# Minibinder design against a putative NAD(P)H nitroreductase

The target is a putative NAD(P)H nitroreductase from a Chloroflexota bacterium.

Target sequence: MDVDTAIKERRTIGVFSDQPVAQSVVEELIEAARWAPNHKHTEPWRFHVVSGTAREQMCDAILAGGGEFAKDPRGKLMRSPLFVAITQQAVLDDPIRDQEDYAAVCCAVQNMMLAATARGLATKWSTGALAENRAAKRWLGIGEQDRIVAYLYLGYAPEEMREMPAERRPAEVIWRE

Starting binder sequence: SAEEILRRIAGMSRDEKRRALLRVMQEYDDPNVEWPVTAAEANDMSGAEIDEAARSILEQAFANR

All structures and binding changes here come from a computer model that evaluates predicted interfaces, and none has been measured.

## 1. Q26→T and D30→Y

Together, Q26→T and D30→Y are predicted to impair binding severely. In the starting design, binder Q26 reaches from helix 2 to hydrogen-bond with the backbone of target T12 and G14 and to lie against target M161 and M164. Binder D30, in the following loop, makes a backbone hydrogen bond to target K76.

The variant cannot be placed reliably on the target. Threonine may be too short to replace glutamine's bonds, and tyrosine may disturb the loop, but their effects cannot be separated. The starting design remains the best design so far.

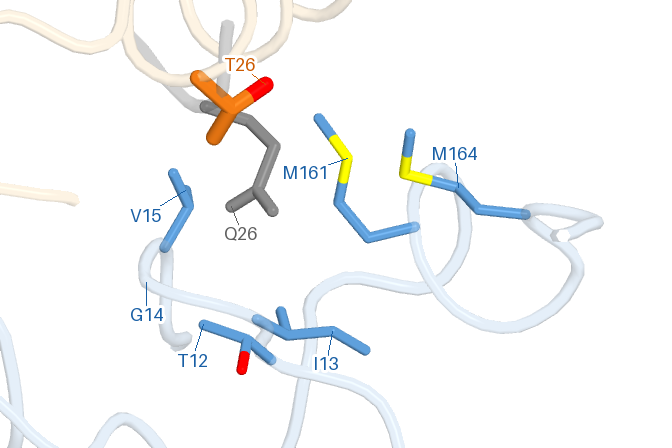
Q26→T, with the variant laid onto the earlier pose, shows the old side chain in gray, the new one in orange and target T12, I13, G14, V15, M161 and M164 in blue. These views use one predicted model apiece and draw its polar contacts as dashes; the description keeps to bonds found in a majority of the models.

## 2. N32→D

The substitution N32→D is predicted to improve binding. This binder loop position only grazes target K71, whether it holds asparagine or aspartate, while binder W35 gains a contact with target V15. The added negative charge may suit a target surface that carries K71, K76 and R79, although no new salt bridge appears. D32 is carried forward.

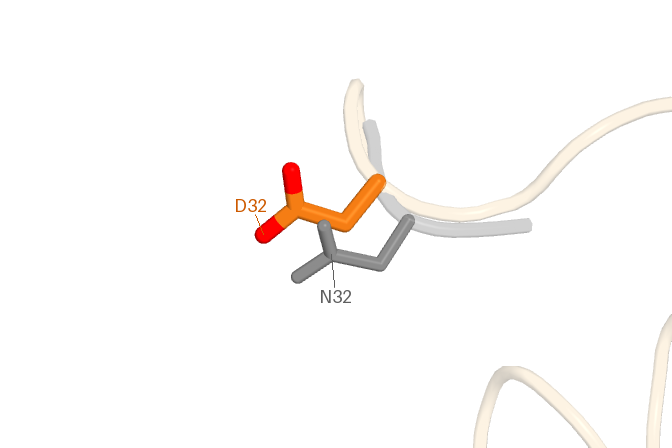
N32→D is shown with no target residue close enough to be drawn.

## 3. A40→V

With A40→V, predicted binding is about the same as for the best design so far. Alanine, in binder helix 3, rests against target D18, and the larger valine reaches target S17 as well. Elsewhere, binder E34 loses its hydrogen bond to the backbone of target D72, and binder T38 loses contact with target R79. The gain and losses may cancel, and the substitution is not kept.

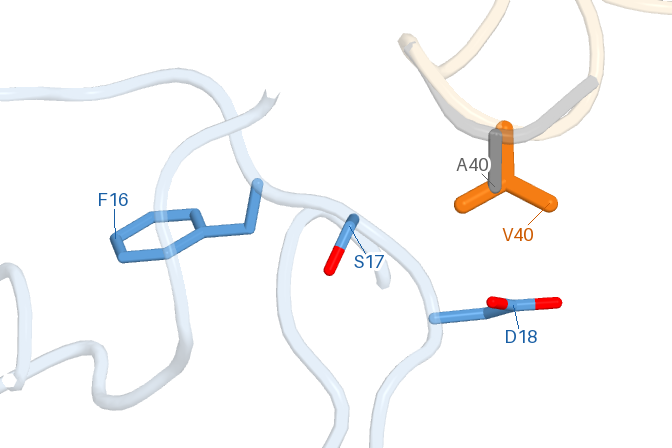
A40→V is shown beside target F16, S17 and D18.

## 4. W35→L

W35→L leaves predicted binding essentially unchanged. The binder's loop tryptophan spreads across target V15, G75, K76 and R79, whereas leucine touches only G75 and K76. This suggests that the useful contact is with the helical stretch at G75 and K76, which a medium-sized nonpolar side chain can cover. Design 2 remains the best design so far.

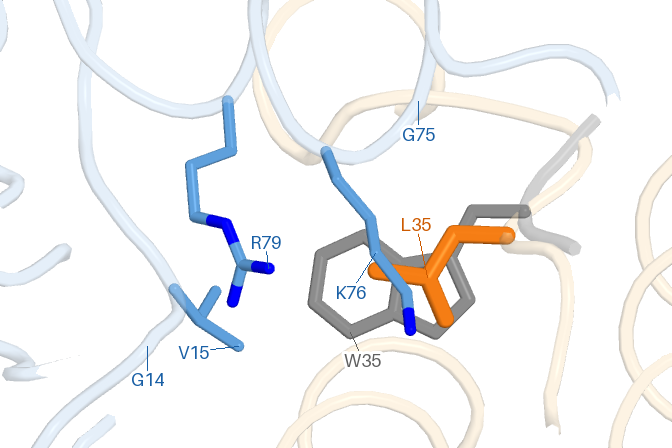
W35→L is shown among target G14, V15, G75, K76 and R79.

## 5. P31→D and A40→V

Combining P31→D with A40→V is predicted to improve binding. Binder P31 only brushes target K76, but aspartate at this loop position lies against target G128 and hydrogen-bonds to the backbone of target A129. That residue is helical, and exposed backbone NH groups at the start of a helix are good partners for a carboxylate.

Binder V40 again touches target S17 and D18, and binder R23 gains a hydrogen bond to the backbone of target E160. Binder E34 loses its contacts with target K71 and D72, and binder T38 leaves target R79. Since A40→V alone makes little difference in design 3, the gain probably comes from P31→D, alone or in concert with the valine. Both are carried forward.

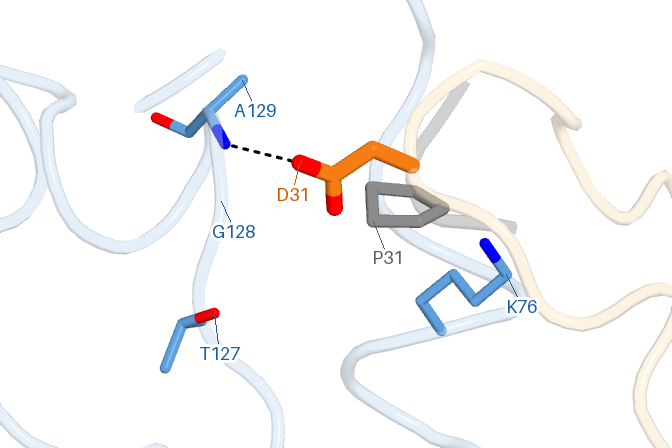
P31→D is shown near target K76, T127, G128 and A129.

## 6. N64→Q

No appreciable change in binding is predicted for N64→Q. The position is at the end of binder helix 4, where neither amide side chain keeps a steady contact with the target. Binder E34 recovers its hydrogen bond to the backbone of target D72, with no evident benefit. Design 5 remains the best design so far.

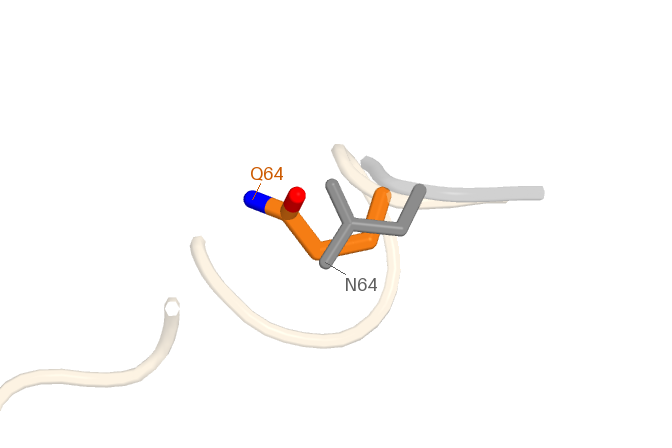
N64→Q is shown with no target residue near enough to appear.

## 7. W35→L

Made in a binder that now carries D31 and V40, W35→L is predicted to improve binding. As before, leucine keeps target G75 and K76 and gives up target V15 and R79. This time, binder T38 regains its contact with target R79.

The smaller side chain may let the altered loop settle closer to the target helix. The difference from design 4 shows that a substitution's predicted effect can depend on the rest of the binder. L35 is carried forward.

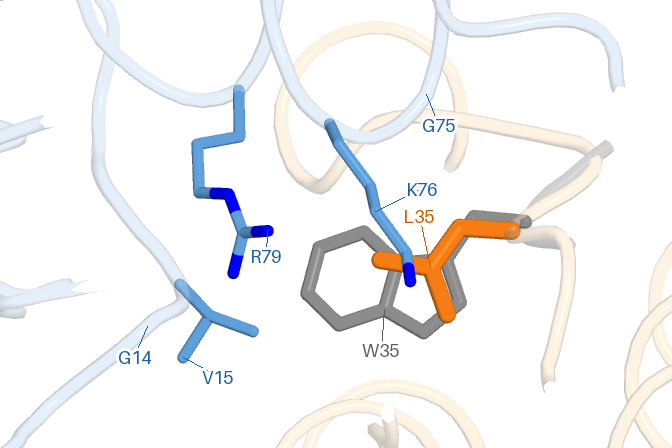
W35→L is shown against target G14, V15, G75, K76 and R79.

## 8. L35→A

Predicted binding is greatly impaired by L35→A. Binder L35 covers target G75 and K76, while alanine only just reaches G75. Glycine leaves an open patch on a helix surface, and a methyl group is probably too small to fill it. Both leucine and tryptophan make this contact, so the position appears to need some nonpolar bulk. L35 stays.

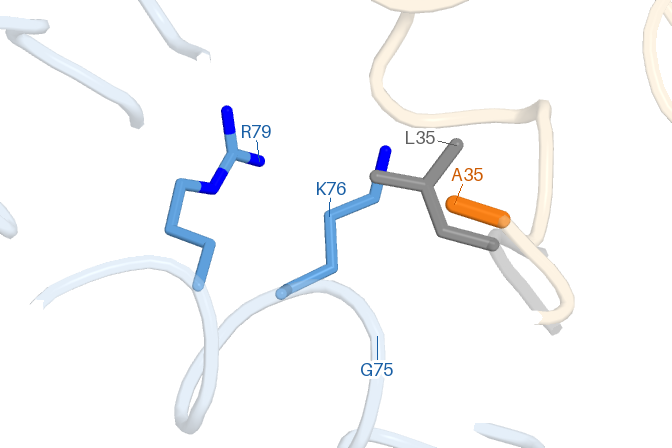
L35→A is shown facing target G75, K76 and R79.

## 9. L35→W and T38→L

The pair L35→W and T38→L is predicted to impair binding drastically. In the best design so far, binder L35 sits on target G75 and K76, and binder T38 lies against target M78 and R79 on the same helix. The variant has no dependable bound position, so its contacts cannot be read.

Restoring tryptophan alone would simply recreate design 5, which the model places on the target. The extra damage therefore points to L38, perhaps because two enlarged side chains crowd this part of the loop. T38→L is not tested without the tryptophan, and neither substitution is kept.

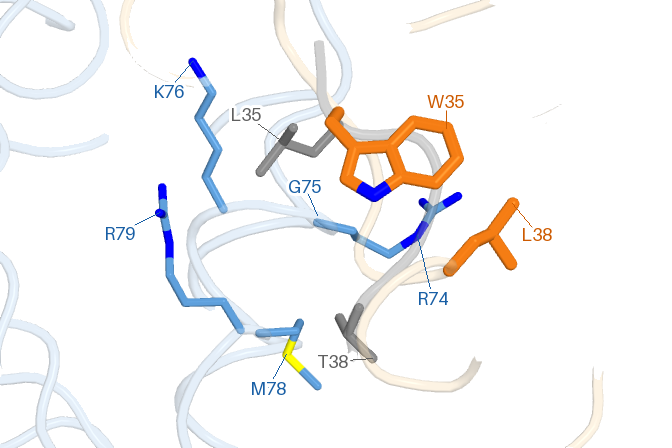
L35→W and T38→L are shown with the variant laid onto the earlier pose, beside target R74, G75, K76, M78 and R79.

## 10. L22→E

L22→E is predicted to impair binding severely. Leucine in binder helix 2 makes a nonpolar contact with target P158, and with glutamate the model no longer settles on a trustworthy complex. A likely reason is that the carboxylate is shielded from water by a proline that cannot hydrogen-bond to it, with the like charge of target E160 nearby. L22 stays.

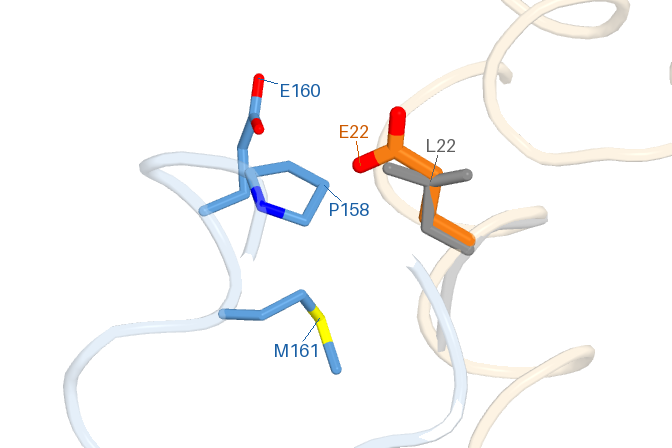
L22→E is shown with the variant laid onto the earlier pose, next to target P158, E160 and M161.

## 11. Q26→V

The model predicts that Q26→V impairs binding. Binder Q26 hydrogen-bonds to the backbone of target T12 and G14 and touches target I13 and M161. Valine contacts target V15 and M161 but has no polar group for those bonds.

New contacts between binder L22, E34 and A39 and target M161, K71 and V15, respectively, do not make up the difference. The target's loop backbone seems to favor a long, polar partner, which also fits the result with threonine in design 1. Q26 stays.

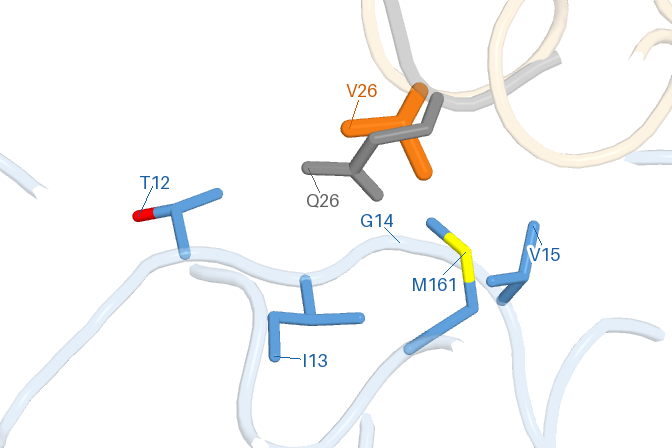
Q26→V is shown alongside target T12, I13, G14, V15 and M161.

## 12. R19→K

Binding is predicted to hold steady with R19→K. Both side chains extend from binder helix 2 and lie against target E160. Lysine keeps the positive charge and much of the length, so arginine's guanidinium group appears dispensable here. With no gain, R19 is retained.

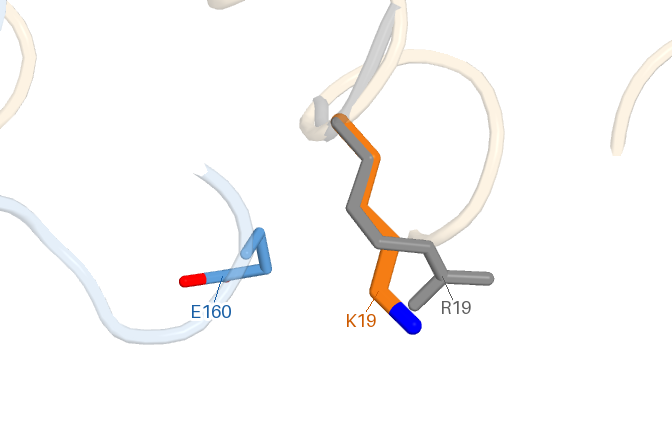
R19→K is shown next to target E160.

## 13. D29→Q and A39→F

Making D29→Q and A39→F together is predicted to impair binding heavily. Binder D29 forms salt bridges from the loop to target K76, R79 and K124. Glutamine hydrogen-bonds to R79 and K124 but offers them no opposite charge. In binder helix 3, A39 only skims target V15 and F16, whereas phenylalanine presses against both and reaches target S17 and P158.

Binder D31 trades its bond to target A129 for bonds to target K76 and S126. Binder L22 also loses target P158, and binder T38 loses target R79. The missing charge is a plausible cause, but the bulky ring could also displace the binder. Neither substitution is kept.

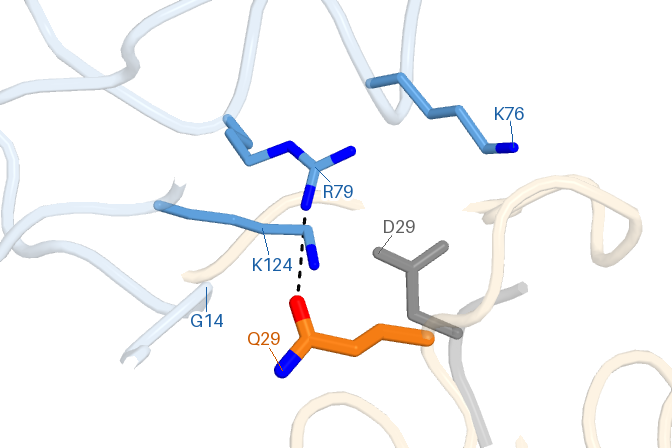
D29→Q is shown among target G14, K76, R79 and K124.

## 14. D29→L

On its own, D29→L is predicted to impair binding sharply. Leucine touches target G14 and K124, but the salt bridges to target K76, R79 and K124 disappear. Binder D30 also loses its backbone hydrogen bond to target K76.

Binder D31 leaves target G128 and A129, forming a salt bridge with target K124 and hydrogen bonds with target K76 and S126. It seems to be drawn toward the vacated positive cluster without being able to replace D29. This supports the idea that losing the charge also contributes in design 13. D29 stays.

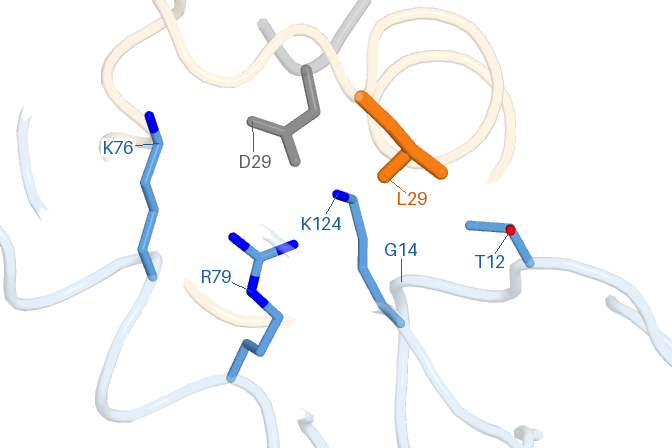
D29→L is shown among target T12, G14, K76, R79 and K124.

## 15. L35→W and D51→E

L35→W with D51→E is predicted to impair binding. Binder W35 keeps leucine's contacts with target G75 and K76 and adds target R79, while binder T38 loses its own contact with R79. Position 51, in binder helix 4, has no lasting target contact with either acidic side chain.

The result mirrors design 7, making tryptophan the likelier cause, although an effect of D51→E cannot be excluded. Neither substitution is kept.

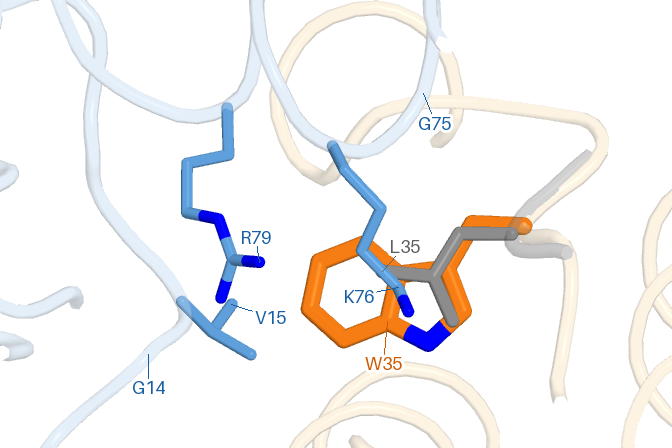
L35→W is shown against target G14, V15, G75, K76 and R79.

## The best design

Design 7 is the best overall, carrying P31→D, N32→D, W35→L and A40→V. It is predicted to bind far better than the starting design, and its interface is modelled with confidence.

Final binder sequence: SAEEILRRIAGMSRDEKRRALLRVMQEYDDDDVELPVTAVEANDMSGAEIDEAARSILEQAFANR

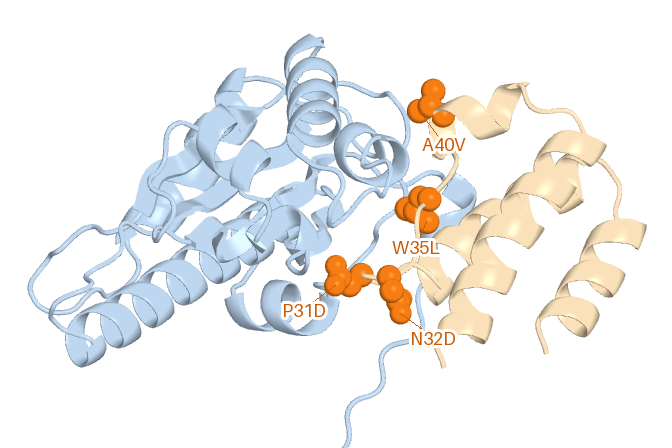
The whole final complex is shown with the target in pale blue, the binder in pale orange and the side chains that differ from the start as orange spheres.

## What this target wants from a binder

The predictions favor an acidic binder loop. D29 pairs with the cluster of target K76, R79 and K124, D31 bonds to the backbone of target A129, and D32 sits near target K71. Beside them, a medium-sized nonpolar residue such as L35 covers target G75 and K76, while the compact T38 meets target M78 and R79.

On binder helix 2, the predictions favor nonpolar L22 against target P158 and the long amide of Q26 at the backbone of target T12 and G14. Binder R18 forms a salt bridge with target E160 but is never varied. Positions 19, 40 and 64 tolerate the conservative changes tried.

The substitutions to avoid, according to the model, are those that remove the charge at binder position 29, put an acid at 22, shorten 26 or shrink 35 to alanine. Tryptophan at 35 is less favored than leucine once D31 and V40 are present. Bulkier residues at 30, 38 and 39 are suspect, though each is tested only alongside another substitution.